Q: The target is a DUF2867 domain-containing protein, with this sequence: METVLPGAHYTDTFSRPINETATPEQWARALFGDVPGPGARLIWRGLLGLRLSRGPSAETVAGWRIAERGDDWIRLETTSWFLTANLLVTAADDRLTLSTYLRYDRRIGYLVWPPLSAVHRRLAPGLLRDAKLRP

The starting binder is a nanobody, numbered sequentially along its chain: QVQLVESGGGLVQAGGSLRLSCVVSGSISDNYIMGWYRQAPGKQRELVAAIFDERITYYVDSVKGRFTISKDNAKKTVYLQMNSLKPEDTADYFCNLWRYLSGENSVWGQGTQVTVSS

This is the structural model for those sequences.
Amino acid sequence: METVLPGAHYTDTFSRPINETATPEQWARALFGDVPGPGARLIWRGLLGLRLSRGPSAETVAGWRIAERGDDWIRLETTSWFLTANLLVTAADDRLTLSTYLRYDRRIGYLVWPPLSAVHRRLAPGLLRDAKLRP
Amino acid sequence: QVQLVESGGGLVQAGGSLRLSCVVSGSISDNYIMGWYRQAPGKQRELVAAIFDERITYYVDSVKGRFTISKDNAKKTVYLQMNSLKPEDTADYFCNLWRYLSGENSVWGQGTQVTVSS
Repeated sequence: METVLPGAHYTDTFSRPINETATPEQWARALFGDVPGPGARLIWRGLLGLRLSRGPSAETVAGWRIAERGDDWIRLETTSWFLTANLLVTAADDRLTLSTYLRYDRRIGYLVWPPLSAVHRRLAPGLLRDAKLRP
Repeated sequence: QVQLVESGGGLVQAGGSLRLSCVVSGSISDNYIMGWYRQAPGKQRELVAAIFDERITYYVDSVKGRFTISKDNAKKTVYLQMNSLKPEDTADYFCNLWRYLSGENSVWGQGTQVTVSS
């Protein structure tokens, strides 16, 4: 298991097969868009307090900073006052994989994320299923 | 193609109740999220309530304890039960649909007017 966020308190991973060849960044934008949608803004910024950059940028995906790029993966990161968050999007071995890593920087993280994590685990497979590469 | 149709608006006396409905038509996945927004004259559209699943809801402070959002998956319908209505609740109410965390454009309904008289 790759150690993306040292000291992470929560991790999960979801994947699906893919037939298309595209960069990890192209897949990340297929998942989340160039800018966060209304639901993502409610969840990430509203409920979790995560910092989201405004507008589209070559250095962001859906308001998340692109922290690192590898040959078959891209790492997105942001923070709030109680949470450090990383998303790893991997497109390798004919699979699209989304991994989530959270560290609770304050104790309130133990109250806020667990109920939302259940929703995330139920809905994340649909996010991967519905991702469409742009022409 | 997905469409949203709101109904249930109208004129009501302060202290009264209304139930708004939003029917989703078309082919959608089971990972959609719904919210109710409102826009009063001269104000920006604001989120009123959202439902992520049966256990996770959100309400703006001004409606907590008075409004309840719910959904009926079999009928593809989302409801907003509005109790103890106040004149400041007067607005056009819109439902909005989006997929979990997706950057896709959301879908809006046409709105339904709620007017609360003194």

A: Every structure here, and every gain, loss or tie, is computed rather than measured.

Q: Would L101F with S102K be a step backward for this binder?

A: Yes, predicted binding worsens greatly. In CDR3, L101 sits against the target's F32, A40, I43, W44 and L127, while S102 only grazes the surface. The mutant has no reliable pose. Larger side chains may crowd this hydrophobic pocket, but neither mutation can be singled out.

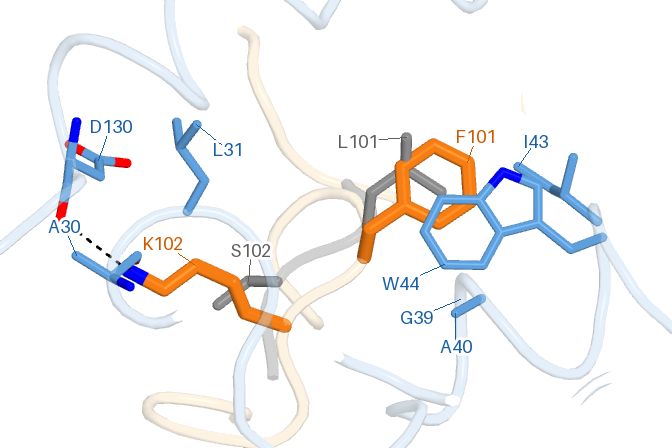
L101F and S102K near target I43, W44 and D130, with old side chains gray, new ones orange and target residues blue. Each close-up shows one of several predicted models, with close polar atoms joined by dashes; some don't hold up in repeat predictions, and the text doesn't count them.

Q: Does D30K with L101Y weaken or strengthen binding?

A: It weakens predicted binding sharply, leaving no dependable pose. D30 in CDR1 forms a salt bridge with target R129, which lysine would likely repel, and tyrosine brings a polar ring to the leucine's pocket. Either could be responsible.

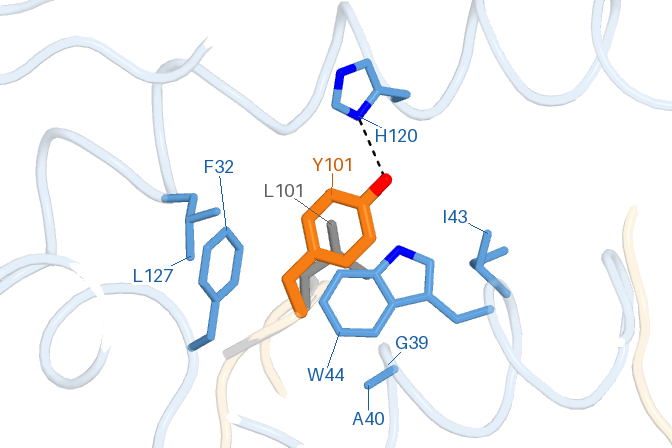
L101Y with target F32, I43, W44 and H120.

Q: Can F52L with W98D be regarded as beneficial for engaging the target?

A: Yes, the prediction improves, and this becomes the working design. In CDR2, F52 lies against target L42, I43 and L47; leucine keeps the last two and reaches V119. In CDR3, position 98 trades target G39 for P38. The binder's I33 also meets target I43, and N31 replaces S29 in hydrogen bonding to target D130. Smaller side chains may let the loops settle closer, though the credit cannot be divided.

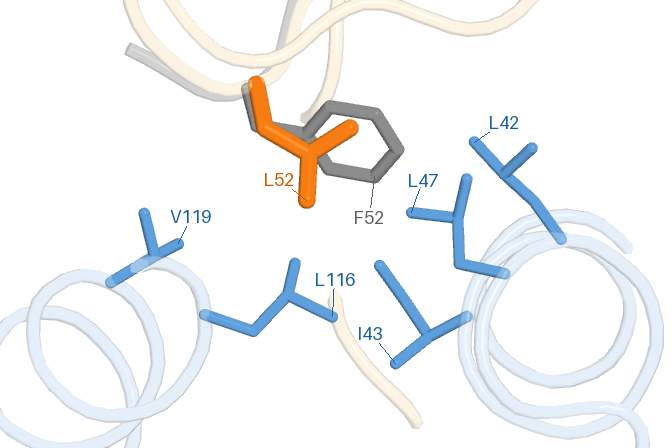
F52L with target L42, I43, L47 and V119.

Q: Would L101I with G103S set the binder back?

A: Yes, a long way in the prediction. Isoleucine keeps target F32, A40 and W44 but loses I43 and L127, perhaps because it branches too near the backbone. Serine gives up the backbone hydrogen bond between G103 and target F32, and the binder's D30 salt bridge also goes.

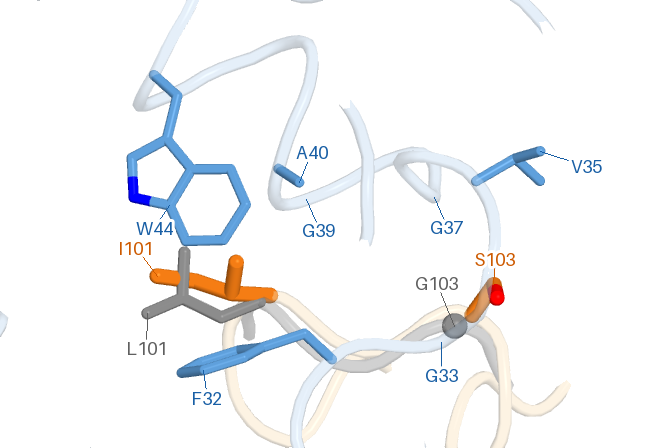
L101I and G103S with target F32, G33, A40 and W44.

Q: Do L52Y and I56M weaken or strengthen binding?

A: They weaken it greatly in the model. Tyrosine leaves target I43 and L47, keeps V119, and gains L123 and a hydrogen bond to R122. Methionine, also in CDR2, exchanges target P115 for L47 and V119. The binder shifts and loses its links to target R129 and D130 from CDR1, suggesting that the added bulk displaces it.

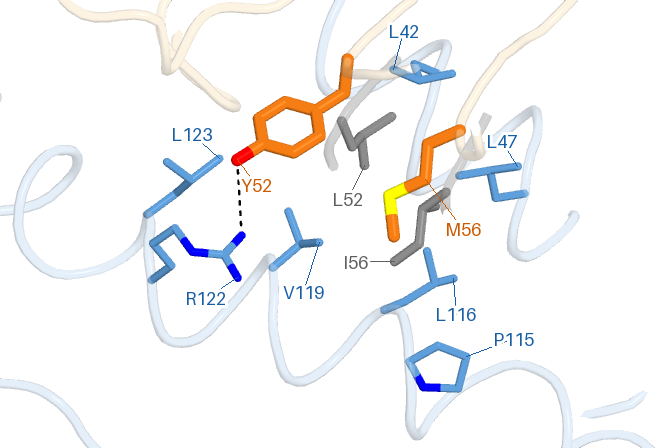
L52Y and I56M with target L47, V119, R122 and L123.

Q: Can I33Y with D53L be considered beneficial?

A: No, it is predicted to be detrimental. Position 33 in CDR1 moves from target I43 to P38, G39 and L42, while position 53 in CDR2 touches target V119 either way. Despite a new salt bridge from binder E104 to target R134, N31 loses its bond to target D130, and L52 and I56 each lose a hydrophobic contact. Those losses may outweigh the gains.

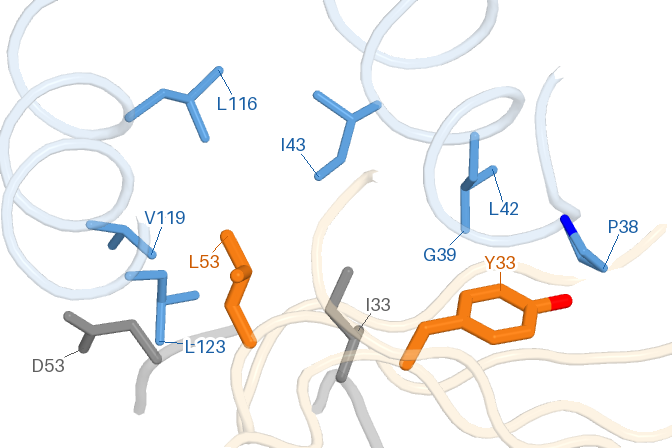
I33Y and D53L with target P38, G39, L42 and V119.

Q: Would A50L be a step backward?

A: No, a predicted step forward, and it joins the working design. Alanine in CDR2 hardly reaches target L42, whereas leucine rests against it. Neighbouring contacts rearrange, with binder Y58 leaving that same residue, but filling a hydrophobic gap is the likely benefit.

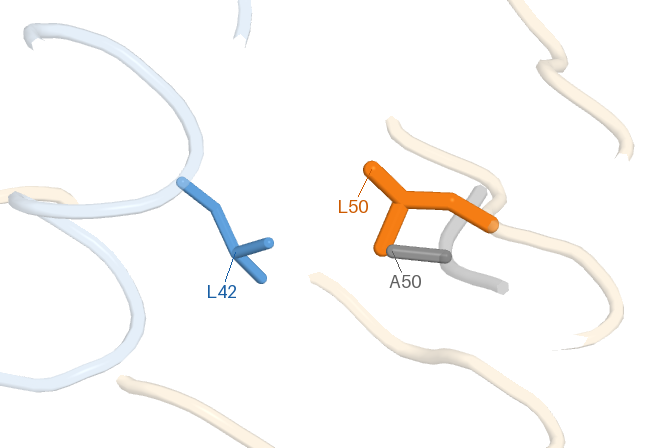
A50L with target L42.

Q: Does I56V with Y100K weaken or strengthen binding?

A: Predicted binding is much weaker, with no trustworthy pose. I56 touches target V119, and Y100 in CDR3 lies against target H120 and L123, hydrogen bonding to the histidine. Valine is a modest trim, while lysine swaps a ring for a charge, making it the likelier culprit, though this pair cannot prove it.

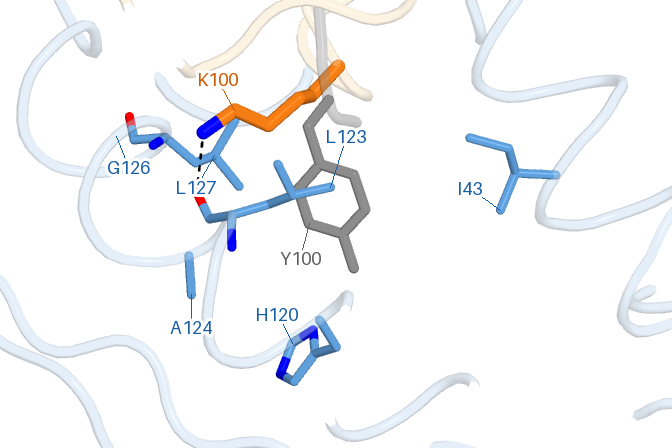
Y100K with target I43, H120 and L123.

Q: Can D30M with N31R be regarded as helpful?

A: No, it is computed to be highly detrimental, and no convincing pose emerges. D30 pairs with target R129, and N31 hydrogen bonds to target D130 and the backbone of G126. Methionine cannot form that salt bridge, and arginine may be too long for the asparagine's place.

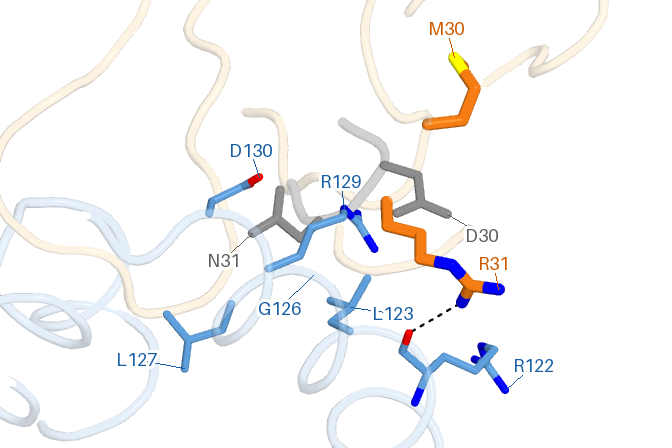
D30M and N31R with target G126, R129 and D130.

Q: Would L101I with G103L be a setback?

A: Yes, predicted binding falls steeply, and the binder finds no reliable placement. These mutations reshape the pocket-filling leucine and add bulk where glycine's backbone bonds to target F32. Either might unseat CDR3.

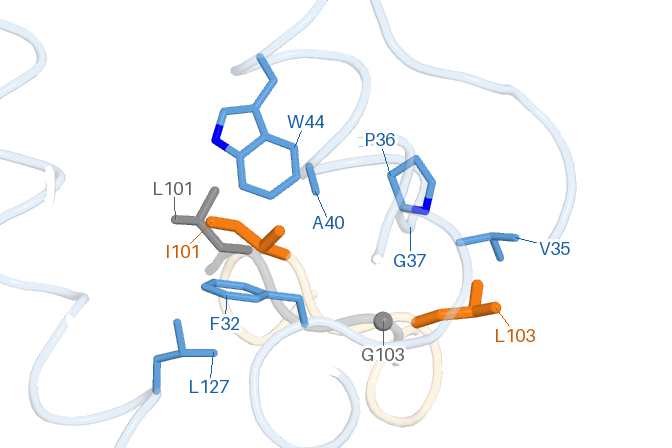
L101I and G103L with target F32, V35, W44 and L127.

Q: Do L50Y and Y100K weaken or strengthen binding?

A: They weaken it severely in the prediction, again without a credible pose. Tyrosine may be oversized for the leucine's spot on target L42, and lysine removes the ring beside target H120 and L123. Both Y100K mutants fare badly, which casts suspicion on it without isolating it.

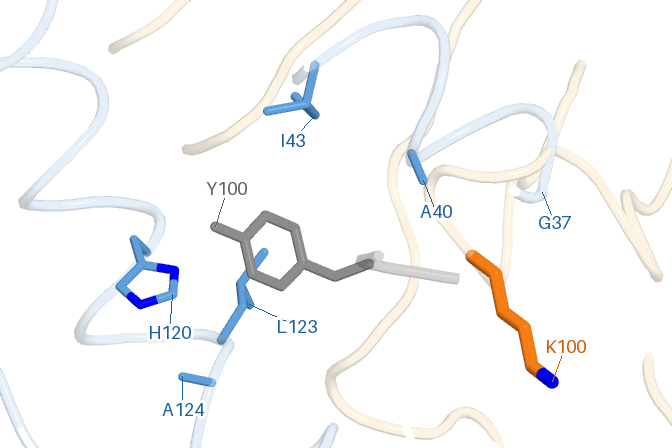
Y100K laid onto the earlier design's pose, with target I43, H120 and L123.

Q: Can I56V with D98F be regarded as beneficial?

A: Yes, it is predicted to be beneficial, and both mutations enter the working design. Valine keeps target V119 and adds P115. Aspartate touches target P38 and G39, whereas phenylalanine covers G39, L42 and I43, a nonpolar stretch that plausibly suits a ring better than a charge. Valine's presence here also points toward Y100K as the problem in their earlier pairing.

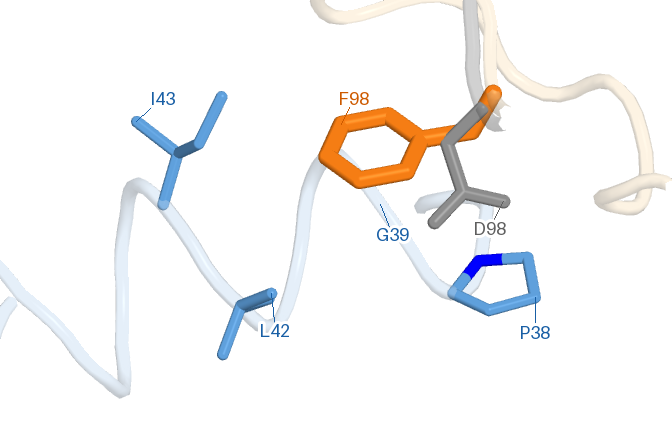
D98F with target P38, G39, L42 and I43.

Q: Would L50A with D53S be a step backward?

A: Yes, modelled binding worsens. Alanine withdraws from target L42, although binder Y58 moves in, and serine loses the salt bridge that D53 makes with target R122 in the working design. The result fits the earlier gain from A50L, but the lost charge may matter too.

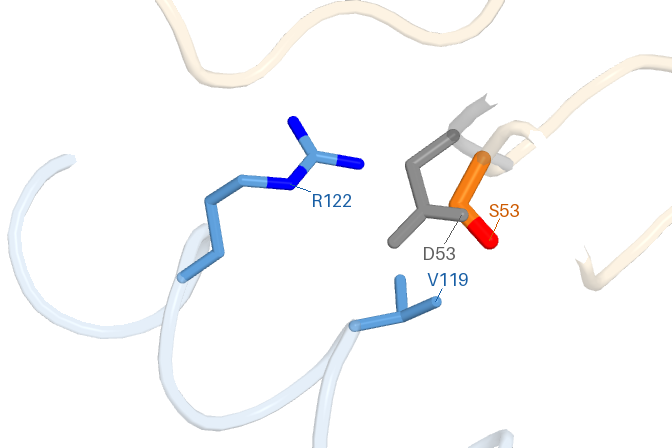
D53S with target V119 and R122.

Q: Does Y100N with L101I weaken or strengthen binding?

A: It is expected to weaken binding greatly. Asparagine abandons target I43, H120 and L123 for L127. Isoleucine loses target L127 but gains G39 and A40, including a backbone hydrogen bond. The binder shifts, and CDR1 loses its hold on target G126 and R129, so these two CDR3 positions seem to set the alignment of the interface.

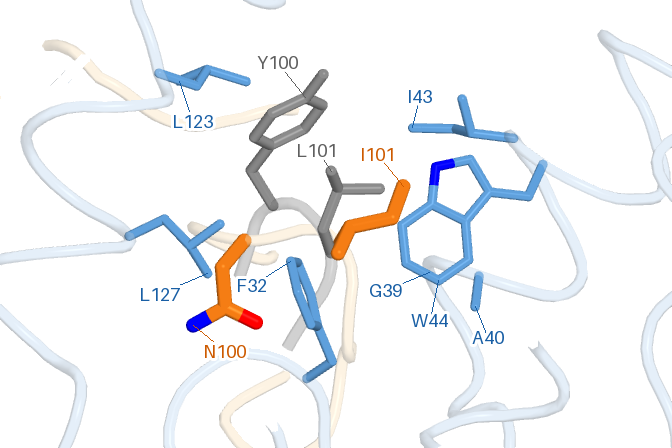
Y100N and L101I with target A40, I43, L123 and L127.

Q: Can G103S alone be regarded as beneficial?

A: No, it is inconsequential in the prediction, so the working design keeps glycine. The backbone hydrogen bond to target F32 disappears, serine only brushes the surface, and binder L101 regains target A40. That bond appears dispensable, which suggests that L101I drives the loss when the two are paired, though that mutant has a different background.

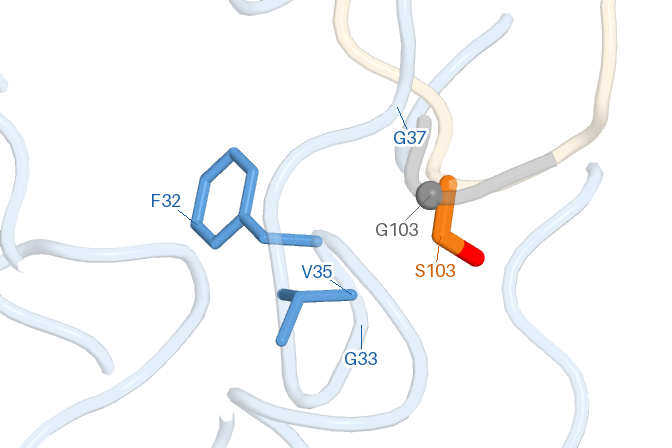
G103S with target F32, G33, V35 and G37.

Q: Would D53Y with L101Y be a step backward?

A: Yes, a large one by prediction. Y53 touches target V119 and R122 but replaces the salt bridge with a hydrogen bond. Y101 keeps target F32, W44 and L127, loses I43, and hydrogen bonds to H120, while binder Y100 loses its own bond to that histidine. The ring can evidently enter the pocket in the model, but perhaps at its neighbour's expense.

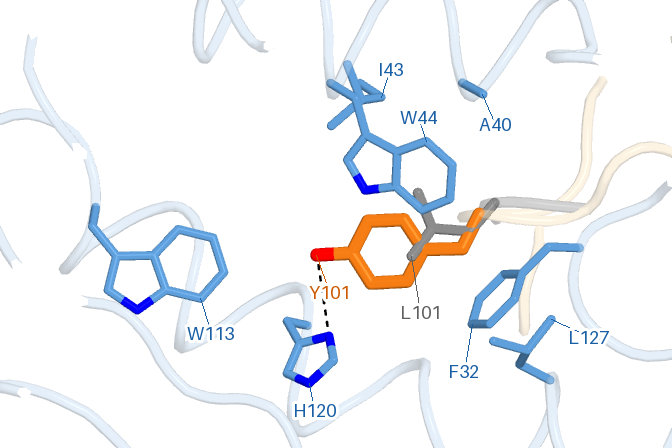
L101Y with target F32, W44, H120 and L127.

Q: Which design comes out best, and what does this target want from a binder?

A: The best carries A50L, F52L, I56V and W98F, and is predicted to bind far better than the start, with a confidently modelled interface. Its sequence is: QVQLVESGGGLVQAGGSLRLSCVVSGSISDNYIMGWYRQAPGKQRELVALILDERVTYYVDSVKGRFTISKDNAKKTVYLQMNSLKPEDTADYFCNLFRYLSGENSVWGQGTQVTVSS

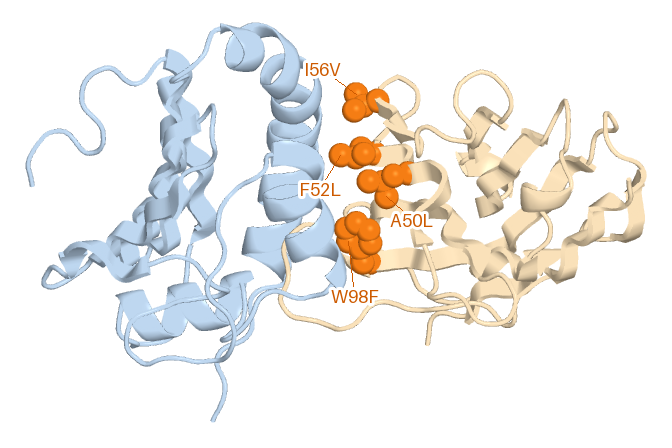
The final complex, target pale blue and binder pale orange, with side chains that differ from the start as orange spheres.

The predictions favor a hydrophobic centre anchored by CDR3: leucine at 101 against target F32, I43, W44 and L127, and tyrosine at 100 against target H120 and L123. Every mutant that changes either fares much worse, though each carries a second mutation.

Around this centre, they favor nonpolar side chains of fitting size: leucine at 50 on target L42, phenylalanine at 98 on target L42 and I43, and leucine at 52 and valine at 56 near target V119. Only A50L shows its benefit in isolation. At the rim, they favor keeping binder D30 and D53 opposite target R129 and R122, and binder N31 and R99 at target D130.

Position 103 tolerates serine. The changes to avoid appear to be aromatic or beta-branched residues at 101, loss of the ring at 100, added bulk at 52 and 56 together, and removal of the rim's acidic side chains.